The starting design is a nanobody of 120 residues, set against a DUF6916 domain-containing protein from Skermanella. All structures and effects described here come from structure prediction, and real binding may differ.

Target sequence: MTDASPDLLVTENFTPLIGQQFSIIHPEVPAEFTLRLTSTYDPSKGASHPKFRKPLTLLFRGPAEPLLLEGAYDIQTEGFGPVRLHIVPTQTPDREENGMGYHICIN

Starting binder sequence: QVQLQESGGGLVQAGGSLRLSCAASGSNFIILEMDWDRQAPGKQRELVATISVDGYTDYADSVKGRFTISRDNAKNTVYLQMNSLKPEDTAVYYCNAVAVDYHDDISEYWGQGTQVTVSS

Modelled complex:
């Protein structure tokens, strides 16, 4: 049983979800608007020195249009969520080709 | 492919200040993190300061209160303001970046380094 509580917001629970579409539960966001989880970056396990504790970063791609404005949203996918996370649009030079990028940082 | 160019190193008296810059260039990448590392002769490279895509910063204990990392997203450039410099800060300072490319691959990149020498 997978629980979407904030205490379970760790790399090991997100890495298996790479490739999945997350829906946004918000009255002003269309039901067909989804964000595909594309990458996770956990600096405590990467090439950086392990001495610093840095946030887990989740990277998503959504439609090239419309833009989802920065804010807190309830998001979910099969077997995960809903969970309220702060979503930030990322500067995305390839937006037209590959969709708009977003990131979520989790302490 | 991301390329990093450091600048701003030099010789300075103890108590002085320097500002290092690291400009990131390339196409179709998103910077997730930029770091400053340093390596003194005969010593291992150590992480000095970090800044994440969301603006989170942290520092090695030896530089807290004296060094400040910041960035200019429009220029894809990160800065290290180094104040109250000590001879112990003498090292080659390296810029490091972690970036994601358009294939969703995450890679680490290093600059060539810039020498900082602090004299007594």
């Amino acid at each position: 049983m997978t629980d979407a509580s904030p205490d379970l917001l760790v790399t090991e629970n997100f890495t298996p979800l790479i490739g999945q579409q997350f829906s946004i539960i918000h009255p002003e966001v269309p039901a067909e608007f989804t964000l595909r989880l594309t990458s996770t970056y956990d600096p405590s396990k990467g090439a950086s020195h392990p001495k610093f504790r840095k946030p887990l970063t989740l990277l998503f791609r959504g439609p090239a249009e419309p833009l989802l404005l920065e804010g807190a949203y309830d998001i979910q996918t099969e077997g995960f969520g809903p969970v309220r996370l702060h979503i930030v649009p990322t500067q995305t030079p390839d937006r037209e080709e590959n969709g708009m990028g977003y990131h979520i940082c989790i302490n | 492919q991301v390329q990093l160019q450091e600048s701003g190193g030099g010789l300075v008296q103890a108590g002085g200040s320097l500002r290092l810059s690291c400009a990131a260039s390339g196409s179709n990448f998103i910077i997730l993190e930029m770091d400053w590392d340093r390596q003194a002769p005969g010593k291992q490279r150590e992480l000095v300061a970090t800044i994440s895509v969301d603006g989170y910063t942290d520092y090695a204990d030896s530089v807290k209160g004296r060094f400040t990392i910041s960035r200019d997203n429009a220029k894809n450039t990160v800065y290290l303001q180094m104040n109250s410099l000590k001879p112990e800060d003498t090292a080659v300072y390296y810029c490091n970046a972690v970036a994601v490319d358009y294939h969703d691959d995450i890679s680490e990149y290093w600059g060539q380094g810039t020498q900082v020498t602090v004299s007594s």

Residues are numbered sequentially along each chain, not by an antibody scheme. All three binder CDRs meet the target. Leu32, Glu33, Val98 and Ile106 gather around the target's Tyr41, on an exposed strand, while Leu47, Thr50, Tyr56 and Asp58 face the target loop bearing Phe52, Lys54 and Pro55. The binder's Glu33 and Asp35 form salt bridges with that lysine, and the tip of CDR2 rests on the target's His103 and Cys105.

## Mutant 1: positions 29 and 104

The changes are F29M and D104N. The binder's Phe29, in CDR1, has no lasting contact. Its Asp104, in CDR3, lies against target Thr38 and forms a backbone hydrogen bond with target Ser39. Given these changes, the binder is predicted to bind about as well as before, so the starting design remains the running best.

Met29 only grazes target Pro93, and Asn104 keeps both contacts. A hydrogen bond made by the backbone can survive a side-chain swap, which may explain the tolerance.

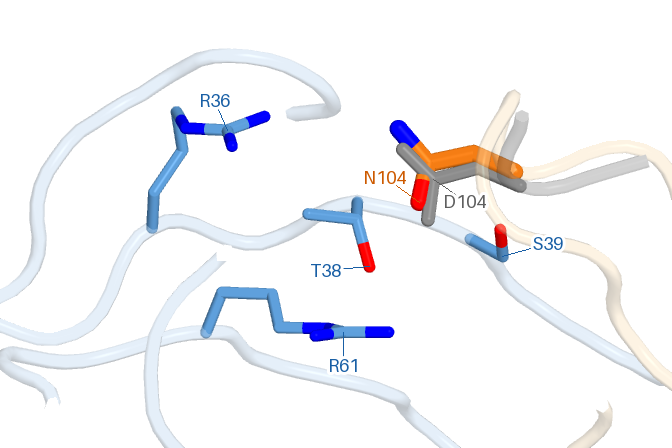
D104N near target Arg36, Thr38, Ser39 and Arg61, with the old side chain gray, the new one orange and target residues blue. Here and below, any dashes link polar atoms that lie close in one sampled model; the discussion ignores those that don't recur across predictions.

## Mutant 2: positions 54 and 102

D54N alters a CDR2 residue resting on target Cys105, and Y102E a CDR3 residue that brushes target Asp94 and Asn98. Together they make predicted binding stronger, and this mutant becomes the running best.

Both new residues keep the same partners, while the binder's Asp58 gains a hydrogen bond to the backbone of target Arg53. A neutral amide may be easier to bury beside cysteine than a carboxylate, but the two contributions cannot be separated.

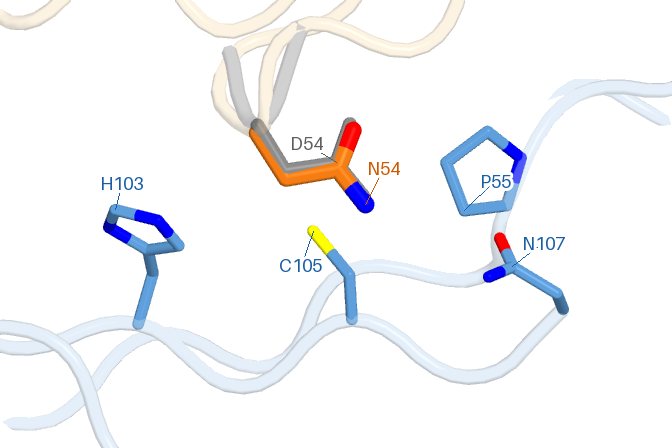
D54N near target Pro55, His103, Cys105 and Asn107.

## Mutant 3: positions 54 and 56

N54K and Y56K put two lysines into CDR2. The binder's Asn54 touches target Cys105, and its Tyr56 covers target Arg53, Lys54 and Pro55, hydrogen-bonding to the arginine's backbone. The predicted hold on the target is far looser.

The mutant finds no reliable placement. Losing an aromatic face and adding positive charge beside a basic loop are both plausible causes.

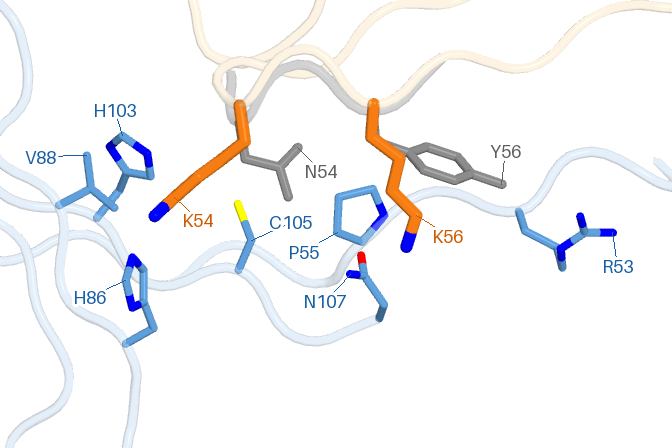
N54K and Y56K laid onto the earlier pose, near target Arg53, Pro55, His103 and Cys105.

## Mutant 4: positions 33 and 104

The changes are E33F and D104G. The binder's Glu33 lies against target Tyr41 and Lys54, with a hydrogen bond to the first and a salt bridge to the second. Its Asp104 meets target Thr38 and Ser39, and now also pairs with target Arg36. Predicted affinity falls far below that of the running best.

No dependable pose emerges. Phenylalanine cannot reproduce glutamate's polar bonds, and glycine removes a side chain while making CDR3 more flexible. Either could be responsible.

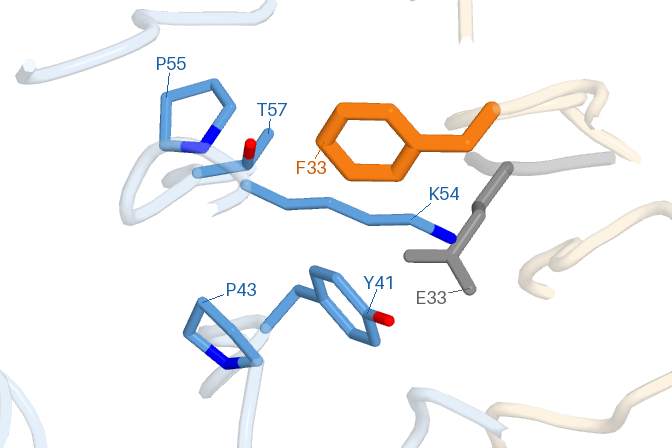
E33F near target Tyr41, Pro43, Lys54, Pro55 and Thr57.

## Mutant 5: position 50

The binder's Thr50, in CDR2, sits against target Phe52 and Lys54. Adding T50D should make binding weaker, according to the model.

Asp50 keeps both contacts and forms a salt bridge with target Lys54, but the binder's Asp35 loses its own. Binder Glu33 and Asp35 pick up target Lys51, while Ser52 and Tyr56 each lose a contact with the same target loop. A further carboxylate in an already acidic patch seems to redistribute ion pairs at the expense of fit.

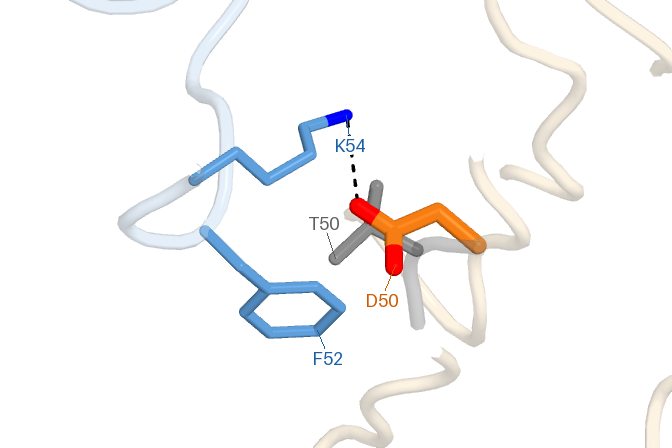
T50D near target Phe52 and Lys54.

## Mutant 6: positions 58 and 98

D58N alters a CDR2 residue that touches target Phe52 and bonds to the backbone of target Arg53. V98L alters a CDR3 residue lying on target Tyr41. The model suggests that the pair severely hinders recognition.

The binder can no longer be placed with confidence. Both changes look conservative, yet one removes a charge beside a basic loop and the other adds bulk beside a closely surrounded ring.

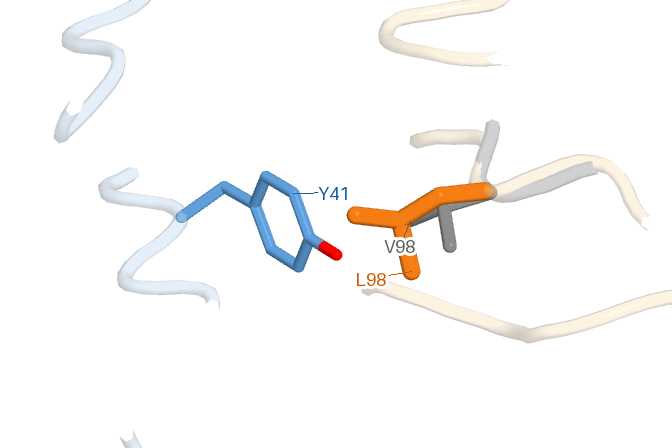
V98L laid onto the earlier pose, beside target Tyr41.

## Mutant 7: position 56

The binder's Tyr56 spans target Arg53, Lys54 and Pro55 and hydrogen-bonds to the backbone of Arg53. With Y56W, the binder is expected to bind no differently, and the change is not kept.

Trp56 covers the same three residues without the hydrogen bond. A broad aromatic face therefore appears to matter more here than the hydroxyl.

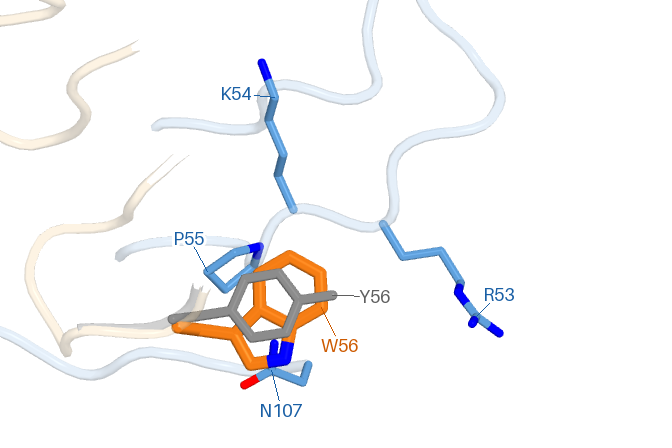
Y56W near target Arg53, Lys54, Pro55 and Asn107.

## Mutant 8: position 53

The binder's Val53, at the tip of CDR2, rests on target His103. V53I makes predicted binding stronger and is carried forward into the running best.

Ile53 has the same partner. Isoleucine preserves valine's branching next to the backbone and adds one carbon, which probably fills the space against the histidine ring more completely.

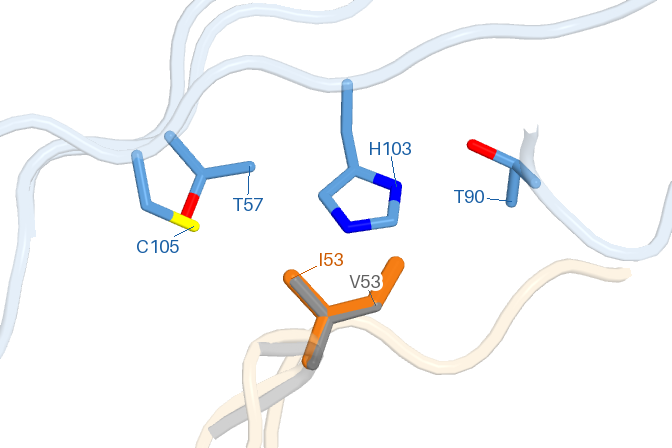
V53I near target Thr57, Thr90, His103 and Cys105.

## Mutant 9: position 58

D58L replaces the binder aspartate that meets target Phe52 and the backbone of target Arg53. The modelled hold on the target becomes much looser.

The binder adopts a different pose, in which Leu58 has no consistent partner. Although a nearby phenylalanine might seem to invite a hydrophobic residue, leucine cannot hydrogen-bond through its side chain, and this position seems to need polarity.

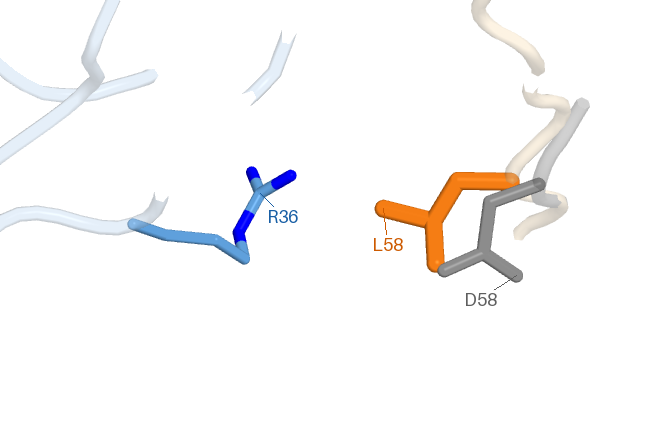
D58L with the old binder laid onto the new pose, and target Arg36 drawn.

## Mutant 10: positions 33 and 106

E33D shortens the CDR1 glutamate that bonds to target Tyr41 and Lys54. I106S replaces a CDR3 isoleucine lying on the same tyrosine. Predicted affinity is greatly diminished versus the running best.

The pose shifts. Asp33 retains the hydrogen bond and salt bridge, but Ser106 loses touch with the target, and binder Asp58 loses its bond to target Arg53. Lost nonpolar cover on the tyrosine is a likely cause, though the shorter acid may contribute.

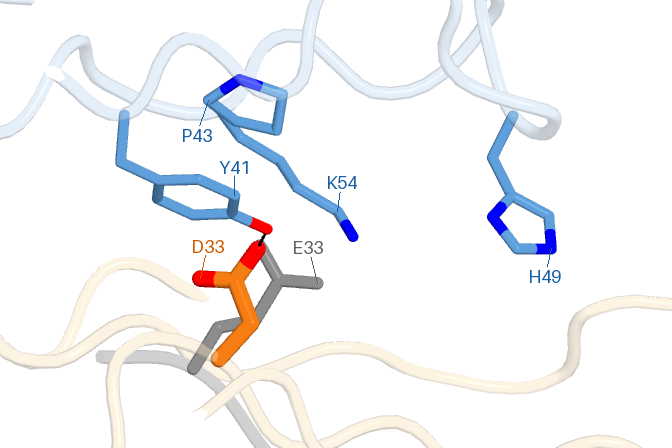
E33D near target Tyr41, Pro43, His49 and Lys54.

## Mutant 11: positions 30 and 50

I30V trims a CDR1 residue touching target Thr90, and T50Q lengthens the CDR2 residue against target Phe52 and Lys54. Adding both is expected to make binding tighter, and the mutant becomes the running best.

Val30 still reaches target Thr90, while Gln50 touches only target Phe52. The binder's Glu33 and Asp35 both lose their salt bridges to target Lys54, so those ion pairs appear dispensable. The contacts do not explain the gain or show which change supplies it.

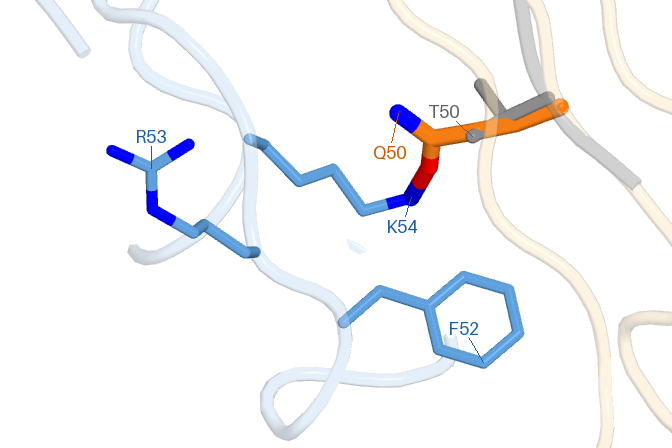
T50Q near target Phe52, Arg53 and Lys54.

## Mutant 12: positions 50 and 106

The changes are Q50D and I106M. The binder's Gln50 lies on target Phe52, and its Ile106 on target Ser39 and Tyr41. In the model, this combination strongly hinders recognition.

Asp50 again pairs with target Lys54, and binder Ser52 again leaves target Pro55. Met106 keeps only the tyrosine contact, and binder Asp104 loses its backbone bond to target Ser39. Aspartate at 50 has already proved unfavorable alone, and methionine may add to the cost by unsettling CDR3.

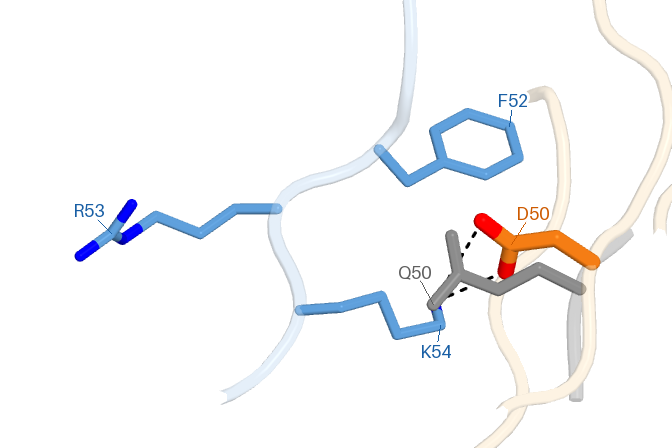
Q50D near target Phe52, Arg53 and Lys54.

## Mutant 13: positions 56 and 58

Y56W and D58K alter two CDR2 residues, the tyrosine lying on target Lys54 and Pro55 and the aspartate on target Phe52. So changed, the binder is predicted to bind worse.

Trp56 touches only the proline, and Lys58 stays on the phenylalanine. Since Y56W alone was neutral in an earlier background, suspicion falls on reversing the charge beside the target's basic loop.

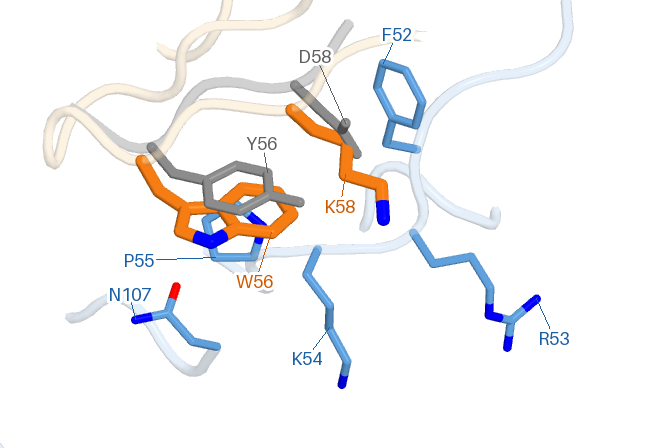
Y56W and D58K near target Phe52, Arg53, Lys54 and Pro55.

## Mutant 14: positions 30 and 98

V30Q and V98M replace the binder valines that rest on target Thr90 and Tyr41, respectively. They make predicted binding far weaker.

The pose moves, leaving Gln30 without a regular partner and Met98 against target Leu59 instead of the tyrosine. Both mutants that enlarge position 98 fare badly, which suggests limited room, though each carries a second change.

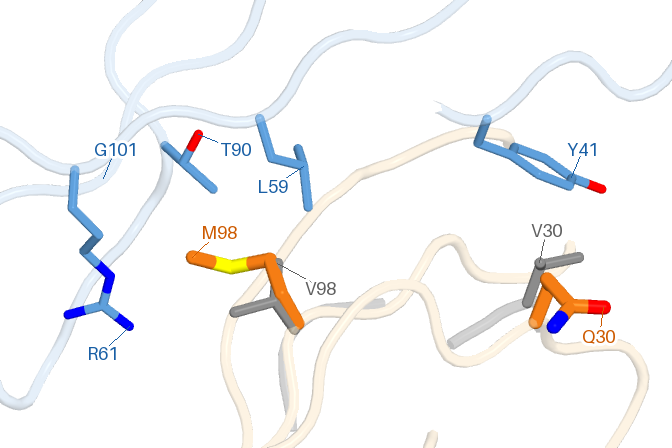
V98M and V30Q with the old binder laid onto the new pose, near target Tyr41, Leu59, Arg61 and Thr90.

## Mutant 15: position 54

N54Y puts an aromatic ring where the binder's asparagine meets target Cys105. The computed hold on the target is far looser.

Tyr54 touches target His103 and Cys105 and even hydrogen-bonds to the cysteine's backbone, but binder Ser52 loses target Pro55. The ring may gain its local contacts by displacing the rest of CDR2.

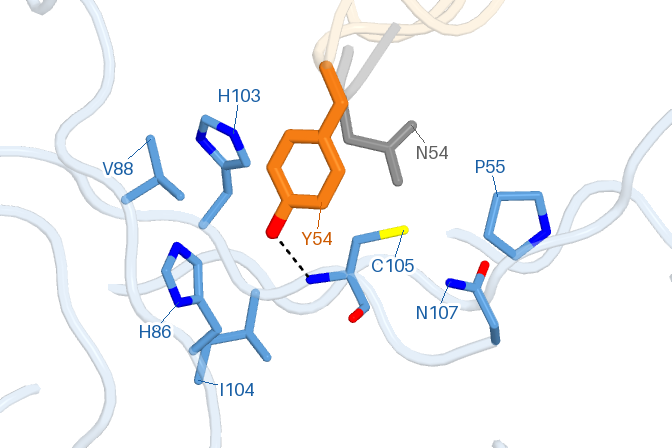
N54Y near target Pro55, Val88, His103, Cys105 and Asn107.

## Mutant 16: position 54

N54L exchanges the same asparagine, beside target Cys105, for a nonpolar residue of similar size. Predicted affinity drops well below that of the running best, a large loss.

Leu54 keeps the cysteine contact, but binder Ser52 and Tyr56 both lose target Pro55, and new contacts form with target His49 and Lys51. Size alone is thus an unlikely explanation. The position seems to need a side chain both compact and polar, perhaps to shape the CDR2 turn.

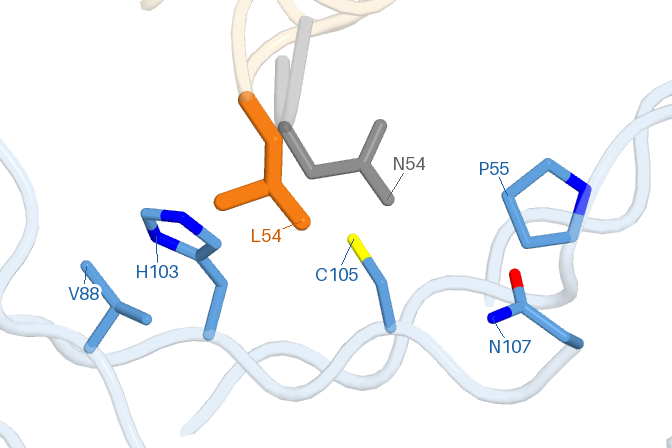
N54L near target Pro55, Val88, His103, Cys105 and Asn107.

## Mutant 17: positions 28 and 101

N28R and D101W act at the rim, where the binder's Asn28 skims target Pro93 and Asp94 and its Asp101 skims target Arg61. Adding them is predicted to make binding weaker.

Arg28 forms a salt bridge with target Glu97, while Trp101 finds no stable partner. An exposed ion pair is often worth little, and losing an acid near the target's arginine may outweigh it.

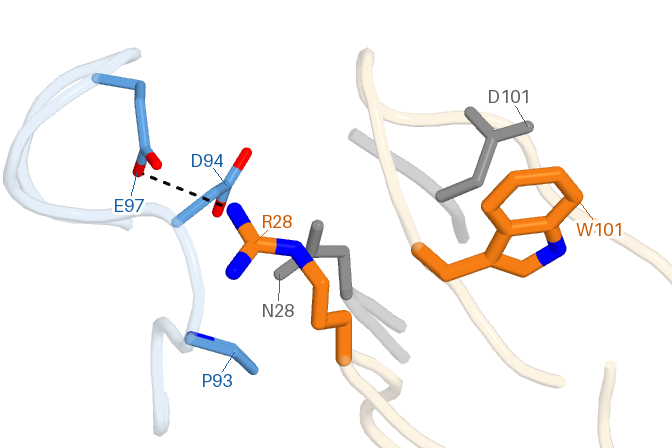
N28R and D101W with target Pro93, Asp94 and Glu97.

## What the target favors

The overall best is mutant 11, which carries I30V, T50Q, V53I, D54N and Y102E. Its interface is modelled with confidence, and it is predicted to bind far better than the starting design.

Final binder sequence: QVQLQESGGGLVQAGGSLRLSCAASGSNFVILEMDWDRQAPGKQRELVAQISINGYTDYADSVKGRFTISRDNAKNTVYLQMNSLKPEDTAVYYCNAVAVDEHDDISEYWGQGTQVTVSS

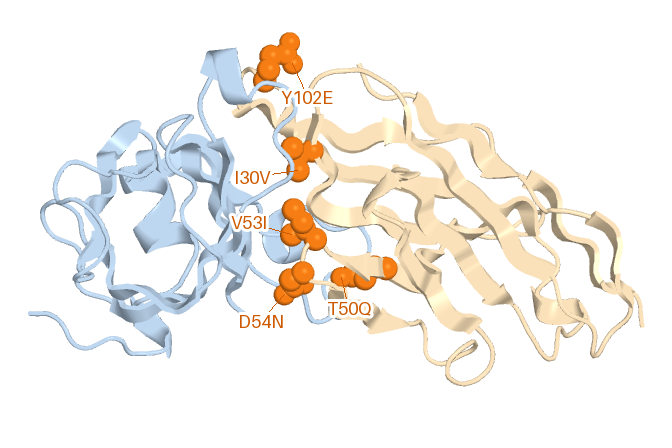
The whole final complex, with the target pale blue, the binder pale orange and side chains that differ from the start as orange spheres.

The predictions favor a close-fitting collar around target Tyr41, made of binder Leu32, Val98 and Ile106 with a hydrogen bond from Glu33. Binder Val100 on target Leu59, a small branched residue at 30 on target Thr90, and the backbone of 104 against target Ser39 extend that surface.

Along the target loop from Phe52 to Pro55, they favor a neutral polar residue at binder position 50, an aromatic at 56 and aspartate at 58. Against target His103 and Cys105, they favor isoleucine at 53 and compact, polar asparagine at 54.

The predictions argue against aspartate at 50, bulky or nonpolar residues at 54, and leucine or lysine at 58. Less certainly, because the changes come in pairs, they discourage enlarging 98 or replacing Glu33 and Ile106. New salt bridges bring no predicted gain in these mutants, and the improvements come from modest changes that keep the binder seated on the same patches.